Target, an acyl carrier protein from an unclassified Streptomyces (possibly just one domain of it): MDTIDPTDSLAVVAAAIAGEVEIATAELDLDCPIRSIPGLESVKLLRAIAEIERVRSVAIPDDFLFEAETARELAGLIEGLPKESS

Starting binder, a nanobody: QVQLQESGGGLVQAGGSLRLSCAASGRIFRIINMGWYRQAPGKERELVATILRSGRTVYADSVRGRFTIARDNAKNTVYLQMNSLNPEDTAVYYCNAYIADESGYSGRAYWGQGTQVTVSS

Modelled complex:
């Protein structure tokens, strides 16, 4: 049931943020400003970003965090990033 | 299901300009963003420019000030105006759209076939 497709950027972003603020993913408002999400202070946001980077195998540019106001927008920007090889 | 049709590529001399266009058609529920990526031989694909549903834009540093992205939401079409081209802009340019499904919690990327842009010195 709650399996997240690691290639689906919207699902991954939503789950990472919802996890940090301890709500169900379906309860997260993907269209409110990320900075307005209750409980999502700077440390939790950075942890969510790190989790997204790990699951998607990408490096998220700082510009994306300035330009994306909402989780939905952030997912759209992340979707096009190339995977990092190691 | 969704098709992206690019046009406008070609050969141009350094300092010149080109305008790319890309139209999305098919079953389109909700476009999150549309934009352009490019890939030169032997290099990884990189973002050139994308425009969000809100109208906000993101540009690669290498094209900021020279390229402008714009959209026509009524036609599901995005345009890339490329000015002051230099040989390092030579690449295949791919249109991209990220489209959410009806649930709103899943999305899918769509890509065009690519259009070649060649900038001669």
């Amino acid at each position: 049931m709650d399996t997240i497709d690691p290639t689906d950027s919207l699902a991954v972003v939503a789950a990472a943020i919802a996890g940090e603020v301890e709500i169900a993913t379906a309860e997260l408002d993907l269209d409110c400003p990320i900075r307005s999400i209750p409980g999502l202070e700077s440390v939790k946001l950075l942890r969510a970003i790190a989790e997204i980077e790990r699951v998607r195998s990408v490096a998220i540019p700082d510009d994306f965090l300035f330009e994306a106001e909402t989780a939905r927008e952030l997912a759209g920007l992340i979707e096009g990033l190339p995977k990092e090889s190691s | 299901q969704v098709q992206l049709q690019e046009s406008g590529g070609g050969l141009v001399q350094a300092g010149g300009s080109l305008r790319l266009s890309c139209a999305a058609s098919g079953r389109i529920f909700r476009i999150i963003n549309m934009g352009w990526y490019r890939q030169a031989p032997g290099k990884e694909r990189e973002l050139v420019a994308t425009i969000l549903r809100s109208g906000r834009t993101v540009y690669a540093d290498s094209v900021r000030g020279r390229f402008t992205i714009a959209r026509d939401n009524a036609k599901n079409t995005v345009y890339l105006q490329m000015n002051s081209l230099n040989p390092e802009d030579t690449a295949v340019y791919y249109c991209n759209a990220y489209i959410a499904d009806e649930s709103g919690y899943s999305g899918r990327a769509y890509w065009g076939q690519g259009t070649q842009v060649t900038v001669s010195s």

The site is a largely acidic, helical face of the target. Target F64 and L77 offer hydrophobic surface, G76 and G80 leave the helix exposed, and D63, E67, E73, E79 and R72 supply charge, with loop residues D8, D31 and E69 nearby. The nanobody meets this face with all three CDR loops and part of its framework. Numbering runs sequentially along each chain, not by an antibody scheme, and every swap is in the binder. All structures and binding effects here are computed predictions, not measurements.

The first design is I32L+L52K. I32, in CDR1, rests against target R72, and L52, in CDR2, against target E73 and L77. The variant is predicted to bind much worse than the start, with no reliable bound structure. Lysine might suit the glutamate, but it also brings charge to a hydrophobic contact, which may be the cost.

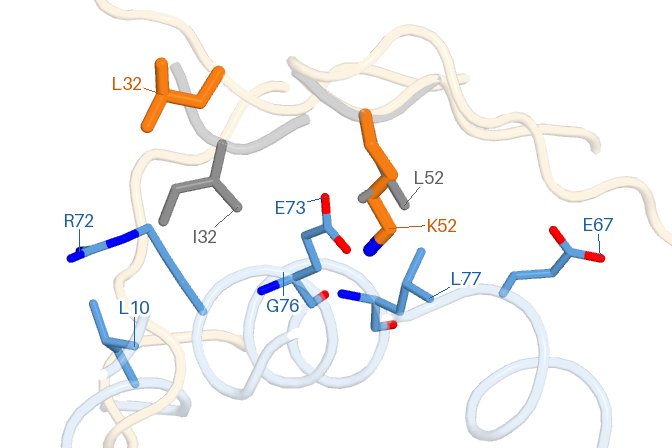
I32L+L52K laid onto the earlier pose near target R72, E73 and L77, with old side chains gray, new ones orange and target residues blue. These views use one predicted model apiece and draw its polar contacts as dashes; some don't hold up in repeat predictions, and the text doesn't count them.

Again from the start, Y105F+G107Y changes CDR3. Y105 lies against target T25, A26 and L30 and hydrogen-bonds to the backbone of A26 and L28, while the G107 backbone bonds to target D8. Predicted binding deteriorates sharply, and the binder finds no dependable position. Phenylalanine lacks the hydroxyl, and tyrosine may not fit where glycine did; either could matter.

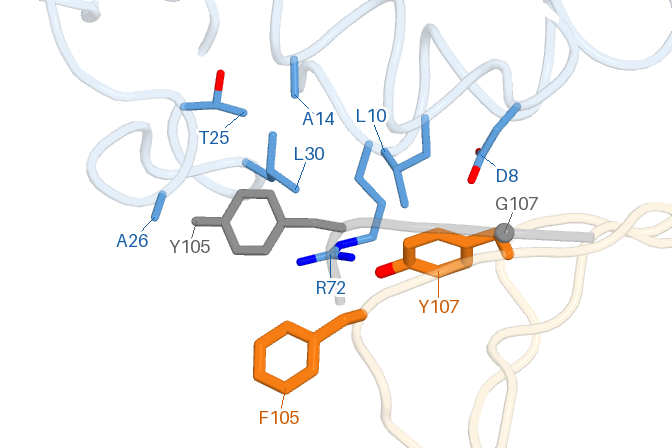
Y105F+G107Y laid onto the earlier pose near target D8, T25, A26 and L30.

Y98H+G107K pairs the same glycine with another CDR3 residue. Y98 covers target L10, A75, G76 and E79 and hydrogen-bonds to D8 and the L10 backbone. Expected binding after these swaps: greatly reduced, with no trustworthy complex. Histidine covers less surface, and lysine may restrict the loop despite having a charge that suits target D8.

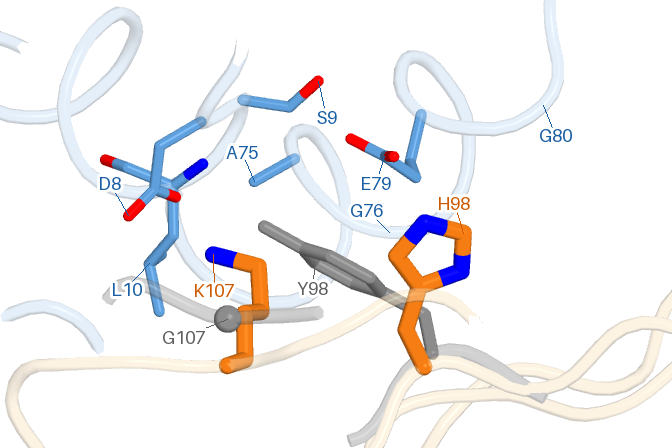
Y98H+G107K laid onto the earlier pose near target D8, L10, G76 and E79.

I32M+L52Q returns to the residues that touch target R72 (I32) and target E73 and L77 (L52). In silico, the pair should lower affinity a great deal, and the docking is uncertain. Glutamine is neutral, so added charge cannot explain both results at these positions. Losing the branched hydrophobic shape of either residue could.

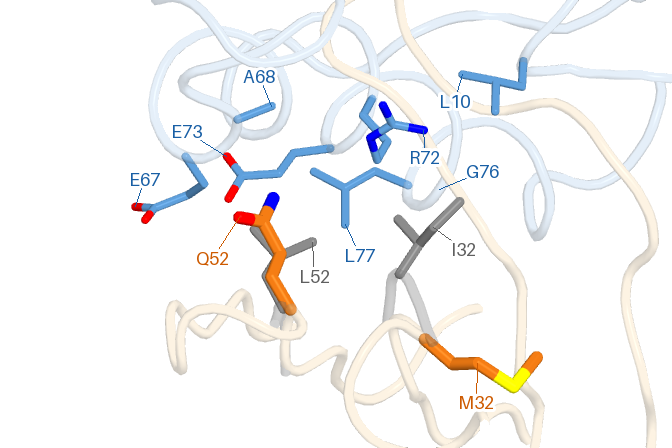
I32M+L52Q laid onto the earlier pose near target R72, E73 and L77.

Y98R+Y105M replaces two CDR3 tyrosines, one over target A75, G76 and E79, the other beside target T25, A26 and L30. This variant is predicted to bind far worse, without a credible bound arrangement. Flexible chains may be poor substitutes for rings, though the two swaps cannot be separated.

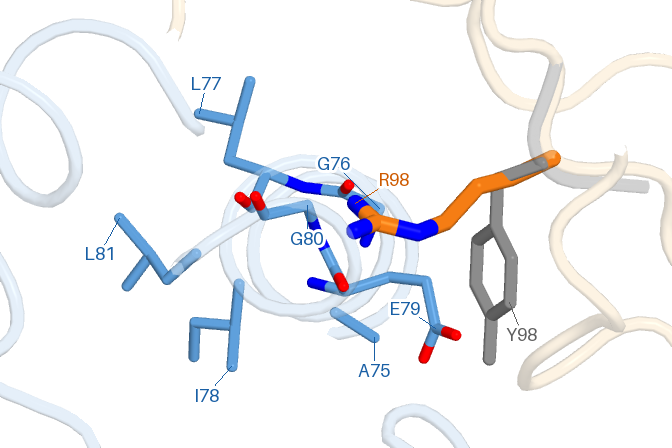
Y98R laid onto the earlier pose near target A75, G76 and E79.

In R56N+G107F, the CDR2 arginine being replaced forms a salt bridge with target E69 and a hydrogen bond to the E67 backbone; G107 bonds to target D8. Modelled binding deteriorates severely, leaving the interface unresolved. Asparagine cannot make the salt bridge, but this is also another large residue at 107, where glycine may allow a backbone shape that others resist.

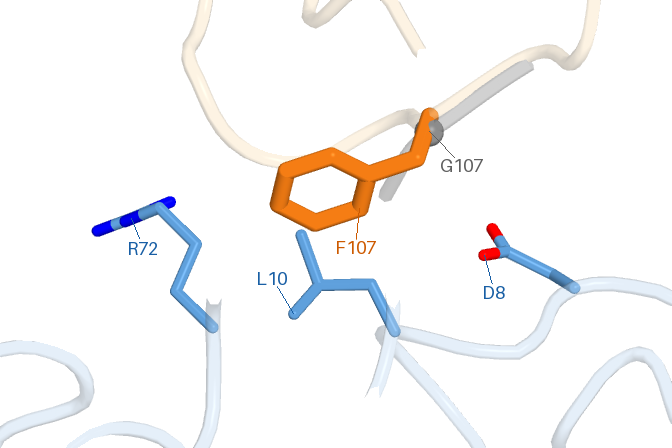
G107F laid onto the earlier pose near target D8, L10 and R72.

N33S+L52Y alters N33, which sits in CDR1 against target G76, and L52, which meets target E73 and L77. Predicted binding after the pair: much reduced, with no convincing placement. The ring may be too bulky for the leucine's space, or serine too short to cover the helix.

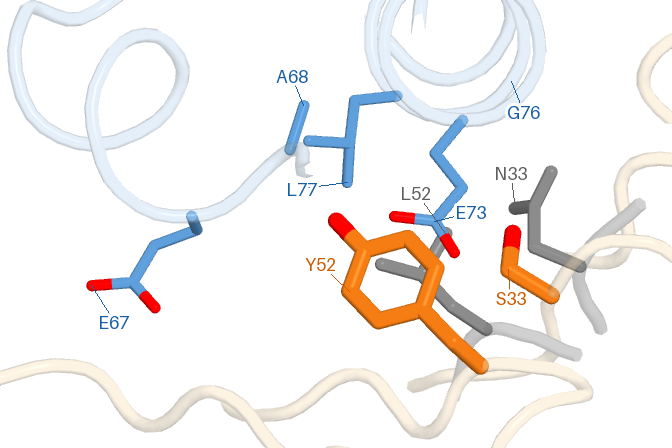
N33S+L52Y near target E73, G76 and L77.

D101G+A109P changes two CDR3 residues: D101 has no lasting contact with the target, and A109 touches target E79. In silico, these swaps should lower affinity steeply, and no dependable complex emerges. So little direct contact is at stake that a change in loop shape seems plausible, since glycine loosens a backbone and proline constrains it.

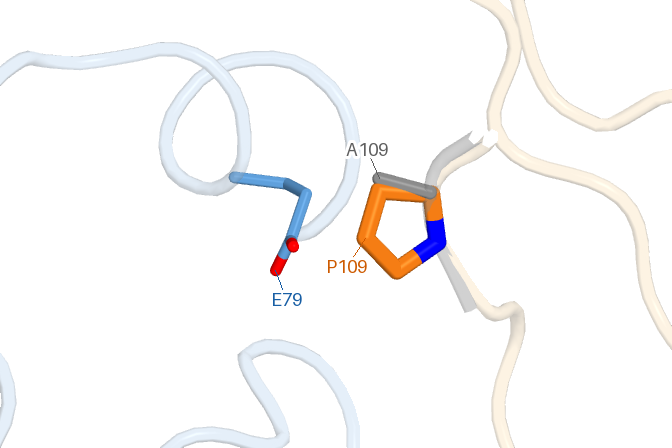
A109P laid onto the earlier pose beside target E79.

Still from the start comes V58Y+Y105D. V58 nestles against target F64, E67 and L77, and Y105 reaches target T25, A26, L28 and L30. The variant is predicted to bind worse. Y58 touches target D63, F64 and E67 but not L77, and D105 only grazes target L10. Binder Y98 loses its bond to target D8 and its packing against L10, and binder R30 no longer rests on target R72. The larger ring may fit the hydrophobic patch poorly, and aspartate adds charge near a leucine.

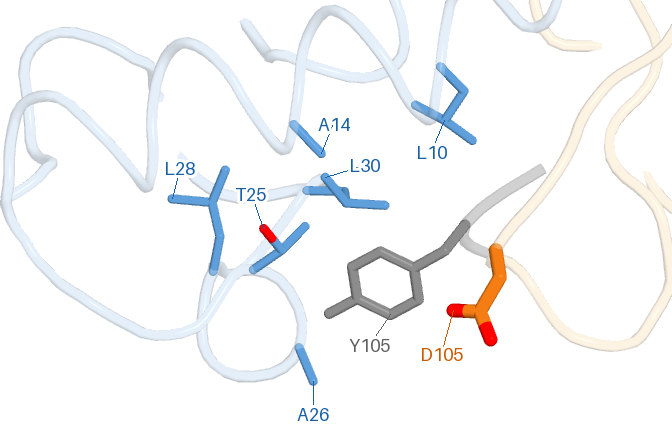
Y105D near target L10, T25, A26 and L30.

R56G+Y105L removes the arginine that engages target E67 and E69, along with the tyrosine lying by target T25, A26 and L30. Computed binding remains comparable, so the start is still the best design so far. G56 just brushes target E67, and L105 brushes target L10, A11 and L30. Y98 loses the same contacts as before, while binder L52 gains target E67 and the S54 backbone bonds to target E73. Neither old side chain appears essential, though a gain from one swap could mask a loss from the other.

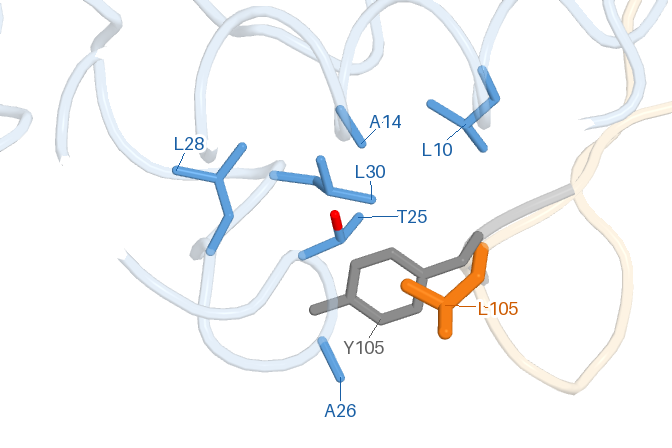
Y105L near target L10, A26 and L30.

R53E+Y105L combines that same replacement of Y105, from its place by target T25, A26 and L30, with a swap at R53, a CDR2 residue with no consistent target contact. Predicted binding: greatly improved. Both swaps are carried forward in the new best design so far. E53 lies against target E73, and the S54 backbone again bonds to E73. L105 makes only glancing contacts, and Y98 again loosens from target D8 and L10. Comparison with the previous design points toward E53, but that design also lacked R56, so the credit is uncertain. The contacts do not explain the gain well, since E53 sits near the like charges of target D31 and E73.

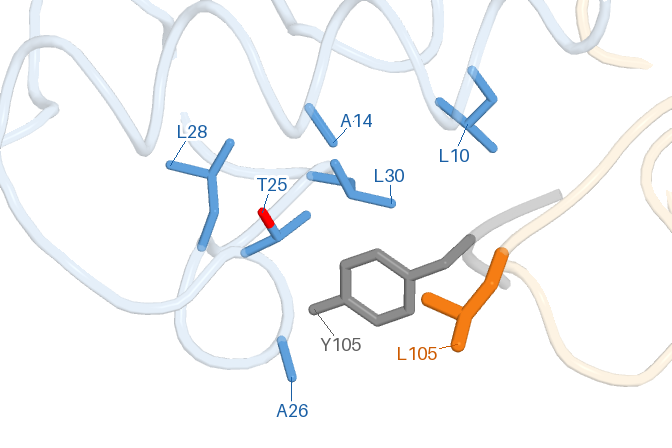
Y105L near target L10, T25, A26 and L30.

On this new background comes N33E+R56H. N33 touches target G76, and R56 now leans on target E67 and bonds to its backbone. In silico, the pair should lower affinity markedly, with no reliable docking. Because glycine was tolerated at 56 in an earlier design, suspicion falls on a charged glutamate pressed against the target helix, although histidine could bring its own misfit.

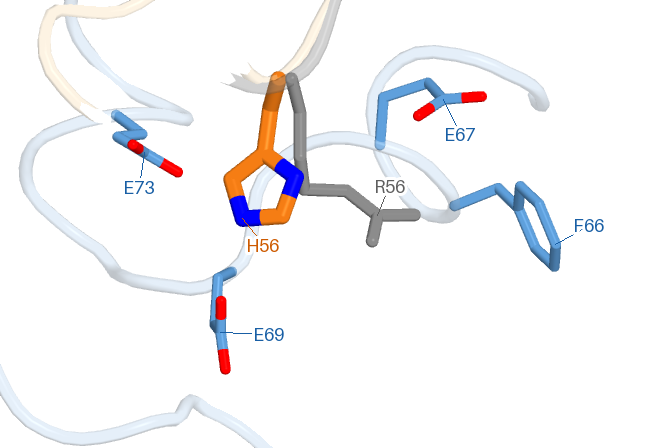
R56H laid onto the earlier pose near target E67, E69 and E73.

L105I+S106P changes neighbors in CDR3. L105 skims target D8, L10, A11 and L30, and S106 hydrogen-bonds to target D8. The variant is predicted to bind better and becomes the best design so far, keeping E53. I105 only grazes target R72, and P106 gives up the hydrogen bond, staying lightly against D8. Elsewhere, binder I32 gains target E73 and framework W111 gains target G80, while A109 leaves target E79 and binder D61 approaches the like-charged target D63. Proline and a branched neighbor may stiffen the loop in a shape that seats the rest of the binder better.

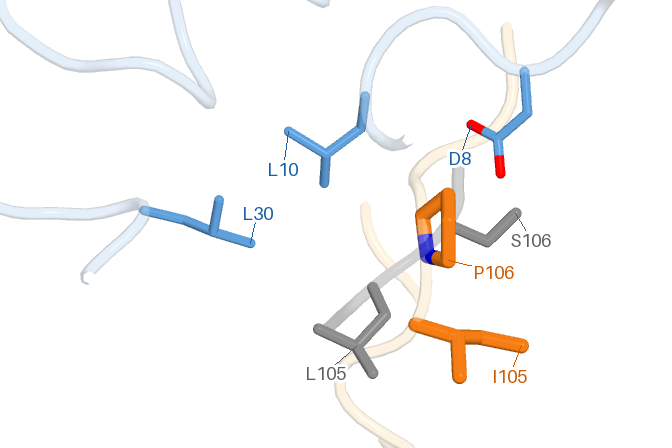
L105I+S106P near target D8, L10 and L30.

From there, N33S+P106S shortens the residue against target G76 and restores serine in place of the proline skimming target D8. Predicted binding deteriorates greatly. Yet S33 bonds to the target G76 backbone, S106 regains target D8, and Y98 bonds to the target L10 backbone, while binder L52 loses target E67. More hydrogen bonds need not mean better predicted binding. Losing proline's rigidity or asparagine's fit may outweigh them.

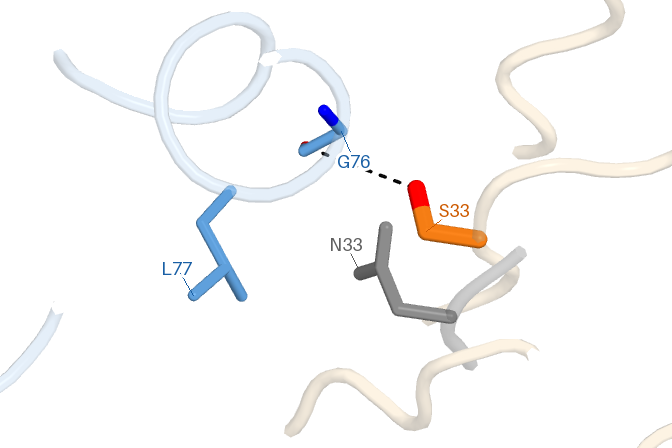
N33S near target G76 and L77.

Y98M+I105A also starts from the best design so far, where Y98 covers target A75, G76 and E79, and I105 brushes target R72. Expected binding after the swaps: reduced. M98 keeps target G76 and E79 but loses A75, and A105 makes no lasting contact. Binder E53 and W111 lose their packing, and R56 its salt bridge to target E67. The broad ring may help seat the whole interface, though alanine could also relax the loop.

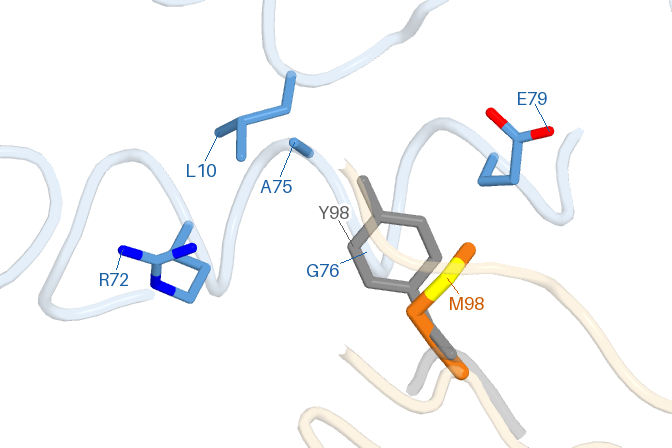
Y98M near target A75, G76 and E79.

L52F+Y98M replaces the leucine against target E67, E73 and L77 and the tyrosine over target A75, G76 and E79. In silico, this should lower affinity drastically, and the binder has no trustworthy placement. Y98M kept a defined complex when paired with I105A, which suggests that the ring at 52 adds a penalty.

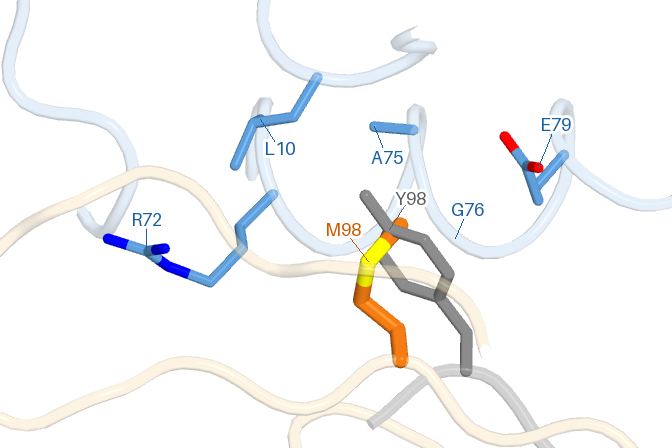
Y98M near target R72, A75, G76 and E79.

L52Y+R56T changes that same leucine, set against target E67, E73 and L77, and the arginine salt-bridged to target E67. The variant is predicted to bind much worse, again without a dependable structure. Threonine forfeits the salt bridge, but every design that replaces L52 has fared this way, which suggests a snug hydrophobic fit there.

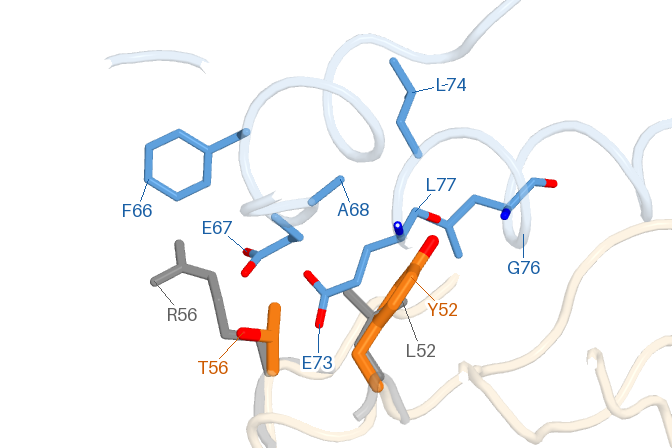
L52Y+R56T laid onto the earlier pose near target E67, E73 and L77.

The best design overall carries R53E+Y105I+S106P relative to the start. It is predicted to bind far better, with a confidently modelled interface.

Final sequence: QVQLQESGGGLVQAGGSLRLSCAASGRIFRIINMGWYRQAPGKERELVATILESGRTVYADSVRGRFTIARDNAKNTVYLQMNSLNPEDTAVYYCNAYIADESGIPGRAYWGQGTQVTVSS

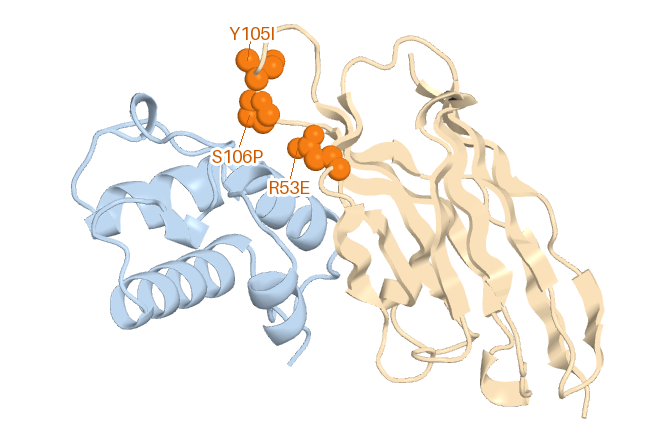
The final complex, with the target pale blue, the binder pale orange and the side chains that differ from the start as orange spheres.

For this target, the predictions favor close packing along its helical face: binder L52 and V58 against target L77 and E67, V58 and L47 against F64, I32 against R72 and E73, N33 and a broad ring at 98 over G76, and Y37 and W111 over G80. Around that core, binder S54 hydrogen-bonds to target E73, and arginines 30, 56 and 64 pair with target D31, E67 and D63, though R56 may be dispensable. They also favor glutamate at 53 and isoleucine and proline at 105 and 106, in the combinations tried, over preserving the original tyrosine contacts at 105.

The predictions argue against polar or aromatic residues at 52, large side chains at 107, replacing N33 or Y98, and adding hydrogen bonds or opposite charges at the expense of fit. Because the swaps came in pairs, each preference is an inference from the pattern across designs.